On its target, DNA polymerase subunit beta, the minibinder covers a helical face rich in aromatic side chains, the strands beside it and nearby loops, with charged residues scattered around the hydrophobic patches.

Target sequence: MNKSEALRFFEEHRQVLVGRFGIKRLALFGSVVRDQADKDSDLDVLVEFEPGNPYRRYFDLLFYLEDQLHCPIDLVCADAVRPQILPYIEKEALYVA

Starting binder, 69 residues: NAAYNAERRRSQIIYKGNQLLERARRGELEEEDLAMLERAVEIYERRGGEDARIAREIRDRILEVVASR

Every structure and outcome here is a computer prediction, and no binding was measured. The binder's first helix runs past target Arg82, Asp74 and Val76 toward Tyr55, while its second lies along target Phe59, Leu62 and Phe63. Every edit is to the binder, and each variant is built on and compared with the current lead, initially the starting design.

If Met36Arg+Ile43Arg were made, would binding suffer? Yes, predicted binding suffers, and the starting design stays. Both positions face target Phe63 from the second helix. Binder Arg36 gains a salt bridge to target Asp60, but loses methionine's contact with Tyr55 and sits near the positive Arg56. Binder Arg43 pairs with target Glu66, which loses its bridge to binder Arg46. Charge on a hydrophobic face may cost more than the new bridges repay, though neither edit is tested alone.

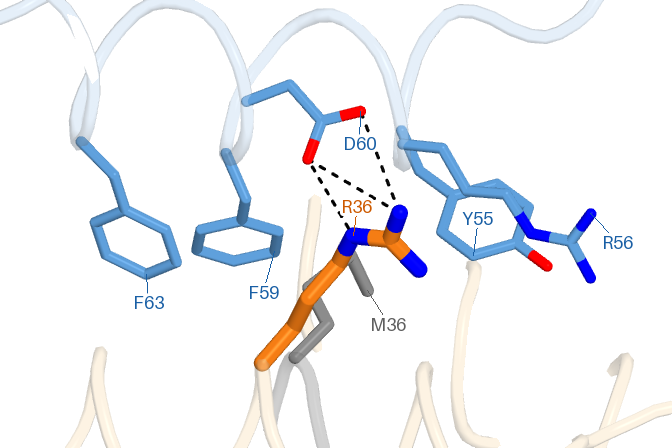
Met36Arg, with the old side chain in gray, the new in orange, and target Tyr55, Arg56, Phe59, Asp60 and Phe63 in blue. In every panel, a dashed line is a polar contact in that particular model; a bond that most other predictions lack is treated as absent in the text.

Would Ser11Glu+Leu29Phe tighten or loosen the grip on the target? Tighten it, by prediction, so this variant becomes the current lead. In the first helix, Ser11 only grazes target Arg82, whereas the longer, negative glutamate lies against it and forms a salt bridge. The binder's new Phe29, in a loop, makes no lasting target contact. Elsewhere, binder Arg47 gains a bridge to target Asp42. Glutamate looks the likelier contributor, but the edits arrive together.

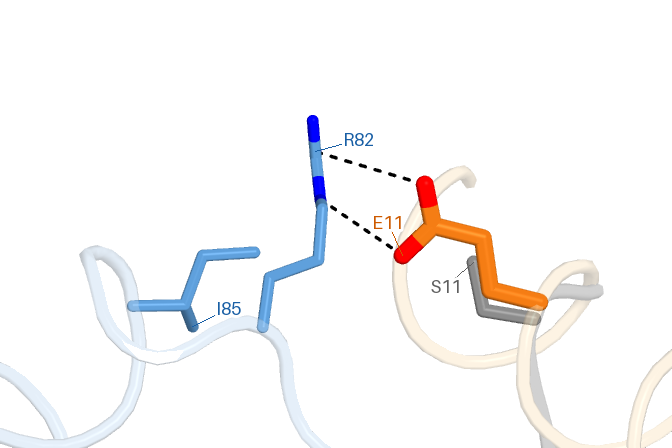
Ser11Glu beside target Arg82 and Ile85.

Does Lys16Asn reduce the binder's affinity? No, predicted affinity seems steady, and lysine stays. Either side chain rests on target Tyr58 and Phe59 from the first helix. Binder Gln12 trades contact with target Val76 for Tyr58, while binder Arg8 and Arg9 lose bridges to target Asp44 and Asp42, respectively. Any benefit of removing charge beside the rings may be offset by those losses.

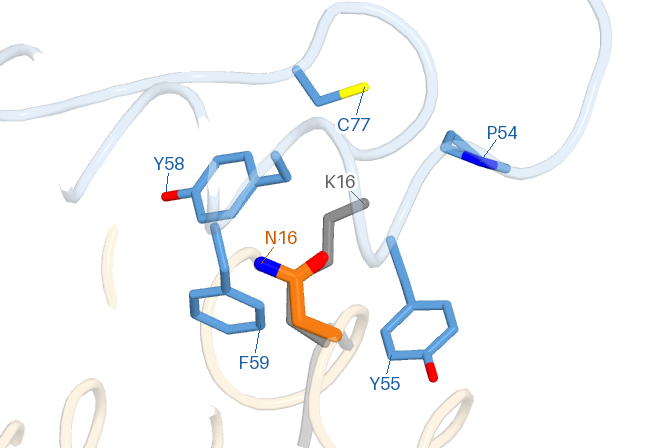
Lys16Asn among target Tyr55, Tyr58, Phe59 and Cys77.

Would the binder bind better or worse after Arg9His+Arg47Val? Far worse, the prediction says, and both edits are dropped. In the current lead, both arginines form salt bridges with target Asp42, and binder Arg47 also hydrogen-bonds to the backbone of target Ile73. The variant cannot be placed reliably on the target, so its contacts are unknown. A mostly neutral histidine and a short, nonpolar valine plausibly remove an anchor shared by the two helices.

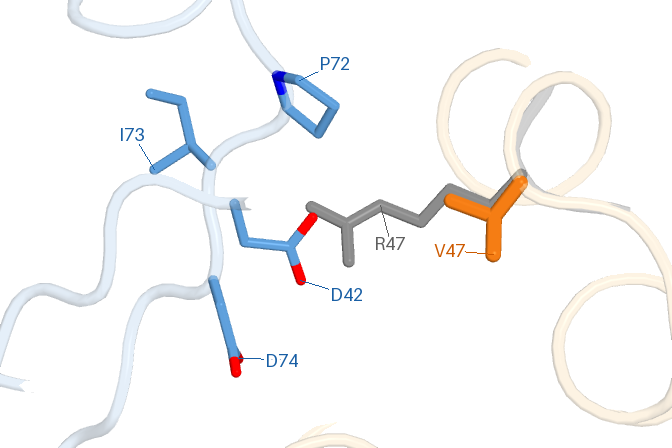
Arg47Val, overlaid on the current lead's pose, near target Asp42, Pro72, Ile73 and Asp74.

Is the Gln12Arg+Lys16Phe variant expected to bind less well than the current lead? Yes, weaker binding is predicted, and the variant is set aside. Gln12, in the first helix, hydrogen-bonds to the target backbone at Cys77 and Ala80. Arginine exchanges these bonds for others to target Tyr58 and Leu75, plus a bridge to Asp74. Binder Phe16 adds contact with target Tyr55 and Cys77. Perhaps these gains cannot replace glutamine's bonds and the bridge from binder Arg47 to target Asp42, which also disappears.

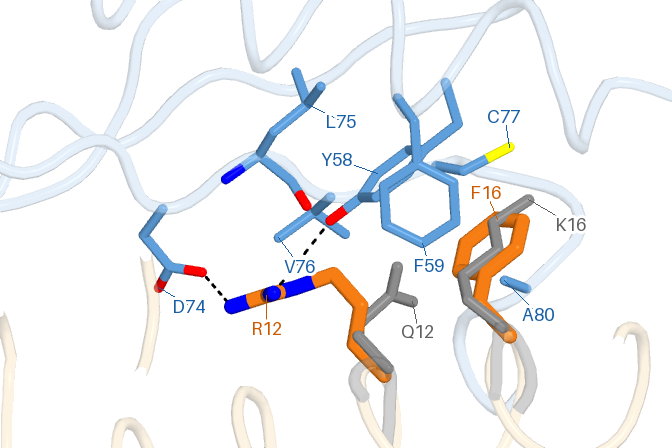
Gln12Arg+Lys16Phe with target Tyr58, Phe59, Asp74, Leu75, Cys77 and Ala80.

If Tyr4Leu were adopted, would it be worth keeping for binding purposes? Not especially; predicted binding barely changes, and tyrosine remains. Near the start of the first helix, both residues lean on target Ile85. That hydrophobic contact apparently needs neither a ring nor a hydroxyl group.

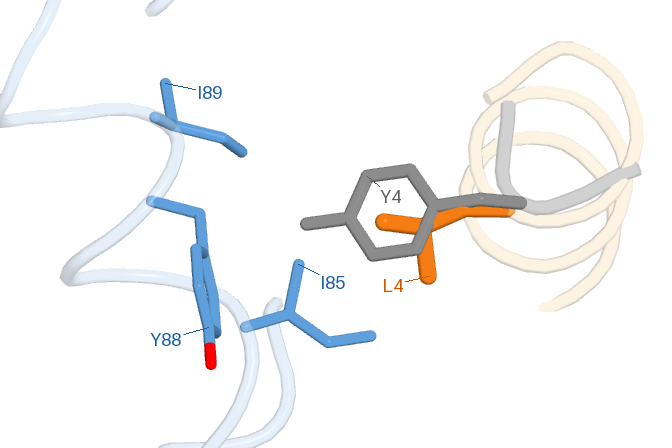
Tyr4Leu next to target Ile85, Tyr88 and Ile89.

If Glu11Lys+Ile43Met were made, would binding suffer? Yes, it is expected to, and the current lead stands. Lysine replaces the salt bridge to target Arg82 with a positive charge close to that arginine. Methionine touches the same target residues as isoleucine: Leu62, Phe63 and Glu66. The charge reversal is the more evident explanation, although a cost from the flexible methionine cannot be excluded.

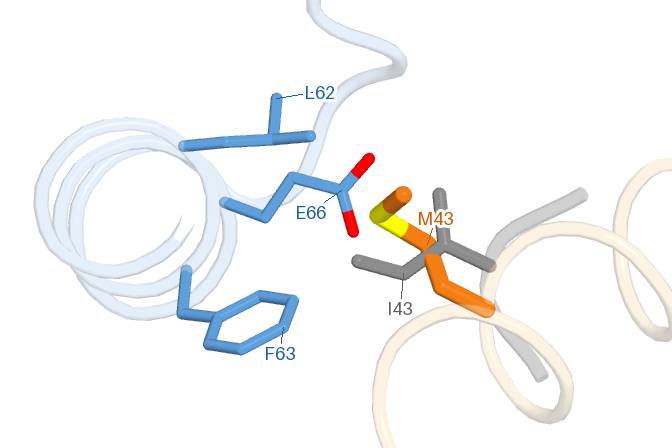
Ile43Met against target Leu62, Phe63 and Glu66.

Would Lys16Ser tighten or loosen the grip? The modelled grip tightens, and serine is carried forward. It still touches target Tyr58 and Phe59, and binder Gln12 now reaches that tyrosine too. Some polar links vanish, including the bridge from binder Arg9 to target Asp42. A small, neutral residue may suit these rings better than lysine, but asparagine brought no gain, and the contacts do not fully explain the difference.

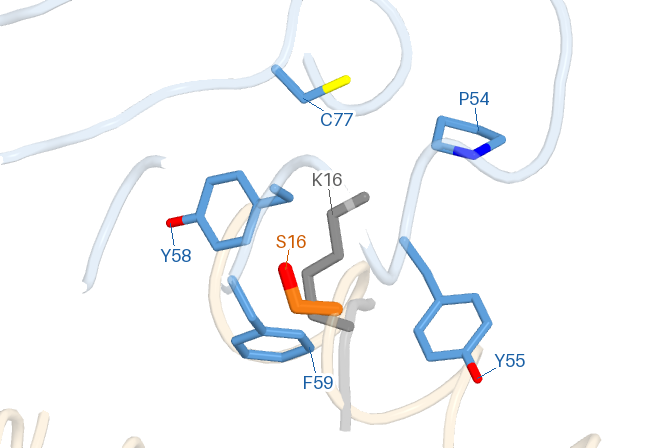
Lys16Ser among target Tyr55, Tyr58, Phe59 and Cys77.

Does Ser16His reduce affinity for the target? No, computed affinity seems to increase, and histidine enters the current lead. It keeps the contacts with target Tyr58 and Phe59 and adds Cys77. Binder Arg9 regains target Asp42, and binder Gln12 regains its bond to target Ala80, although some packing elsewhere is lost. A compact, polar ring may fill this space while letting its neighbors keep their bonds. Phenylalanine also reached target Cys77, but was tested only alongside another edit.

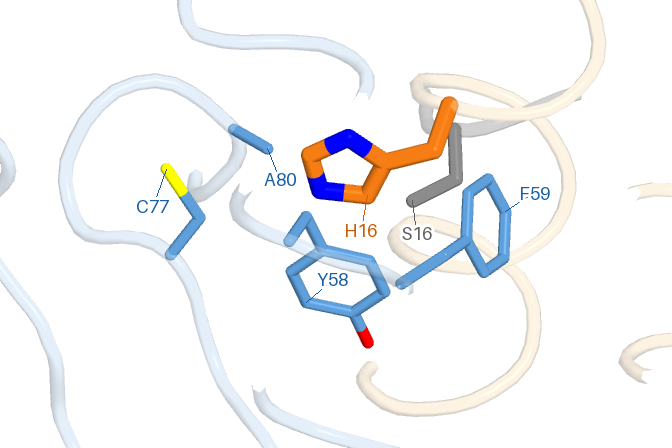
Ser16His with target Tyr58, Phe59, Cys77 and Ala80.

Would the binder bind better or worse after Arg39Ser+Tyr44Lys? Worse, judging by the prediction, so neither edit to the second helix is kept. Serine still touches target Phe63 but loses arginine's salt bridge to Asp67. Binder Tyr44 only brushes target Tyr58, Phe59 and Leu62, and lysine finds no stable partner there. The lost bridge may be responsible, as may the exchange of a ring for a charge beside a hydrophobic patch.

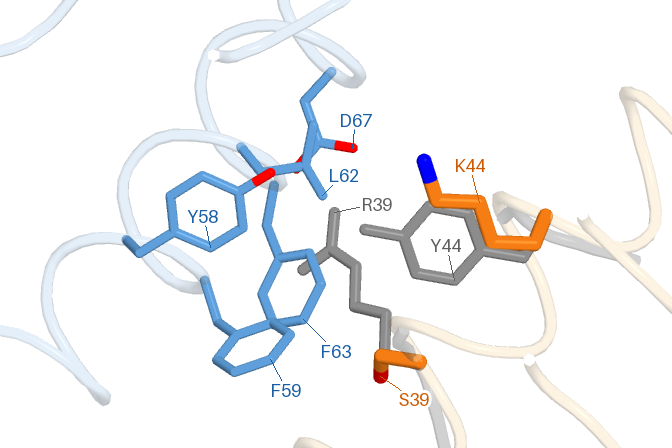
Arg39Ser+Tyr44Lys facing target Tyr58, Phe59, Leu62, Phe63 and Asp67.

Is the Ile43Leu variant expected to bind less well than the current lead? No, comparable binding is predicted, and isoleucine stays. The two isomers both sit against target Leu62, Phe63 and Glu66, suggesting that a hydrophobic side chain of this size serves wherever it branches.

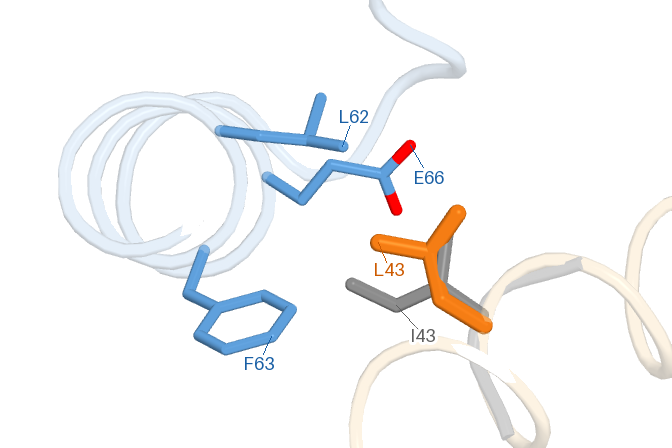
Ile43Leu against target Leu62, Phe63 and Glu66.

If Arg9Tyr were adopted, would it be worth keeping? No, predicted binding declines with it. Tyrosine preserves this first-helix position's contact with target Asp74 but cannot form the salt bridge to Asp42. Because the edit stands alone, it suggests that bulk is no substitute for positive charge beside these acidic residues.

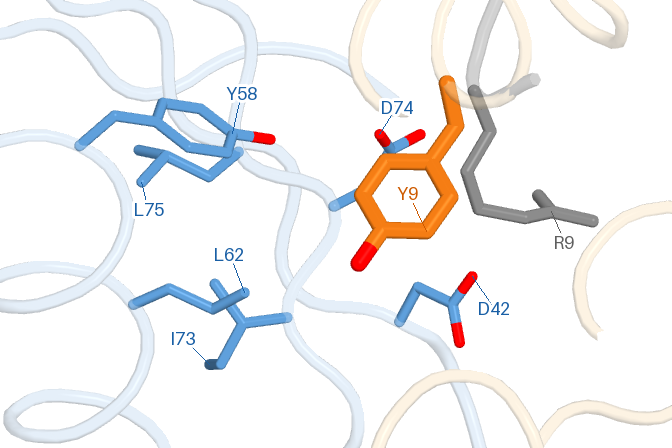
Arg9Tyr near target Asp42, Ile73, Asp74 and Leu75.

If Tyr4His+Gln12Tyr were made, would binding suffer? Yes, predicted binding suffers greatly, and the variant is discarded. Binder His4 loses hold of target Ile85. Binder Tyr12 lies against target Val76, Ala80 and Val81, but lacks the backbone hydrogen bonds that glutamine's amide can both donate and accept. Binder His16 also slips off target Cys77. Those backbone bonds again look important, though the loss at position 4 may share the blame.

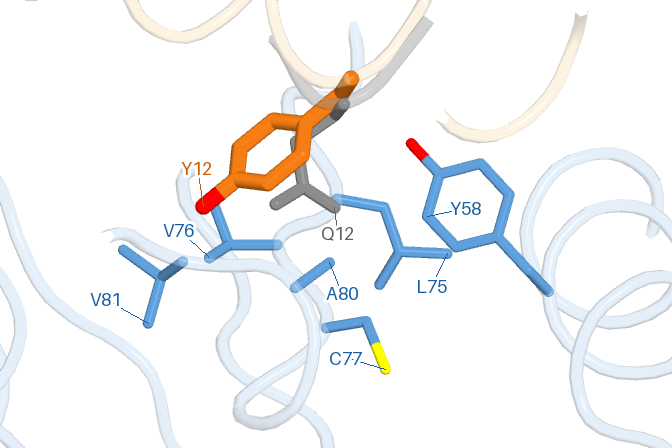
Gln12Tyr beside target Val76, Cys77, Ala80 and Val81.

Would Tyr15Lys+Arg46Ile tighten or loosen the grip? Loosen it, as modelled, leaving the current lead unchanged. On the first helix, lysine still touches target Ala80, though without tyrosine's broad ring. On the second, isoleucine gives up arginine's salt bridge to target Glu66 and makes no persistent contact. Either change could account for the decline.

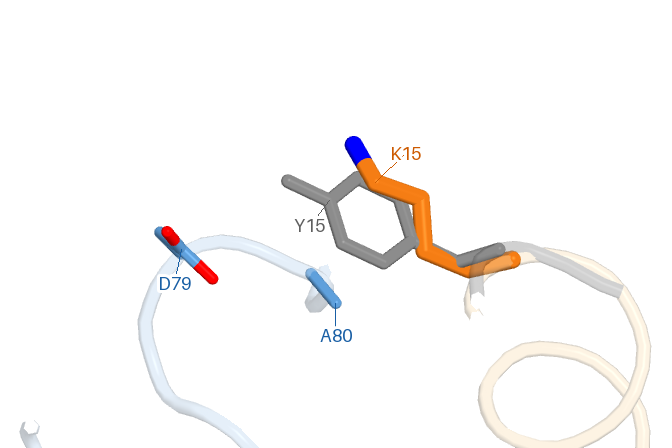
Tyr15Lys next to target Asp79 and Ala80.

Does Arg9Leu reduce the binder's affinity? Yes, predicted affinity seems to decrease, and arginine is retained. Short, nonpolar leucine loses the bridge to target Asp42 and scarcely reaches Asp74. Together with the tyrosine result, this points to a need for both length and positive charge.

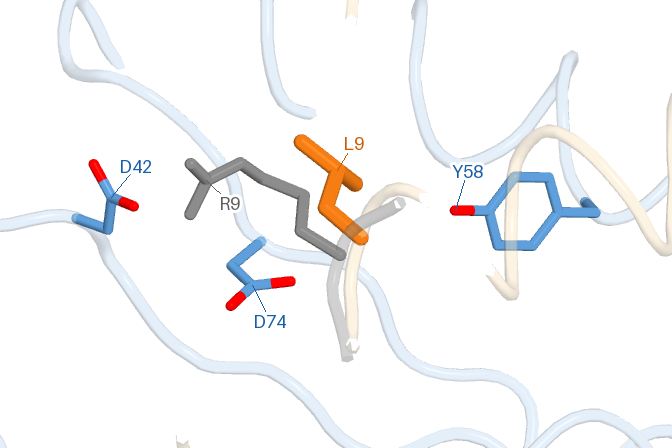
Arg9Leu near target Asp42, Tyr58 and Asp74.

Would the binder bind better or worse after Gln19Ile+Ala40Phe? Better, by prediction, and both edits are kept. On the first helix, isoleucine meets target Tyr55 as glutamine did, but with a nonpolar surface. On the second, alanine touches target Phe59 and Phe63, whereas the much larger phenylalanine meets Phe59 and Leu62. Binder Leu20 also regains target Phe59. Fuller hydrophobic packing is a plausible cause, with each edit's share unknown.

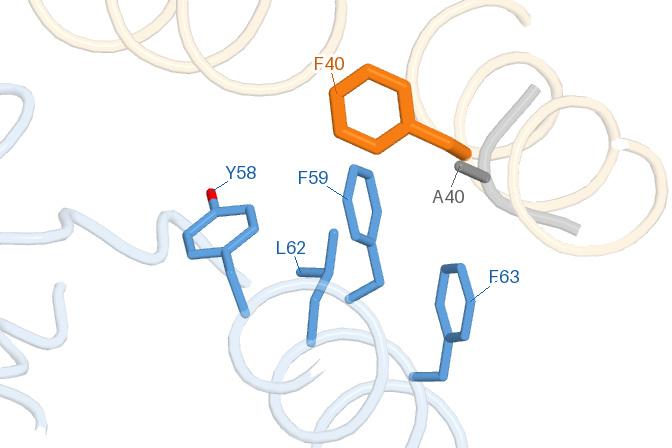
Ala40Phe among target Tyr58, Phe59, Leu62 and Phe63.

The best design overall carries Ser11Glu+Lys16His+Gln19Ile+Leu29Phe+Ala40Phe. It is predicted to bind far better than the starting design, with a confidently modelled interface.

Final binder: NAAYNAERRREQIIYHGNILLERARRGEFEEEDLAMLERFVEIYERRGGEDARIAREIRDRILEVVASR

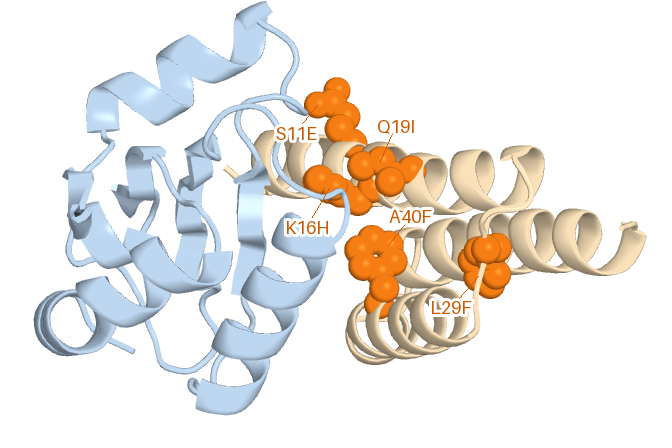
The whole final complex, with the target in pale blue, the binder in pale orange and side chains that differ from the start as orange spheres.

The predictions favor a binder that covers target Tyr55, Phe59, Leu62 and Phe63 with hydrophobic side chains, here binder Ile19, Leu20, Met36, Phe40 and either isoleucine or leucine at 43. At binder position 16, beside target Tyr58 and Cys77, histidine fares best of the residues tried. At position 12, they favor glutamine, which bonds to the target backbone.

Around this center, they favor complementary charges: binder Arg9 and Arg47 at target Asp42, binder Glu11 at target Arg82, and binder Arg39 at target Asp67. Binder Arg8 also bridges target Asp44 and Asp74, though it is never varied. The predictions argue most directly against uncharged replacements for binder Arg9. From paired edits, they also caution against positive charge near target Arg56 or Arg82, removing arginines from the second helix, and trading the backbone bonds of binder Gln12 for a bulkier side chain that simply touches more of the target.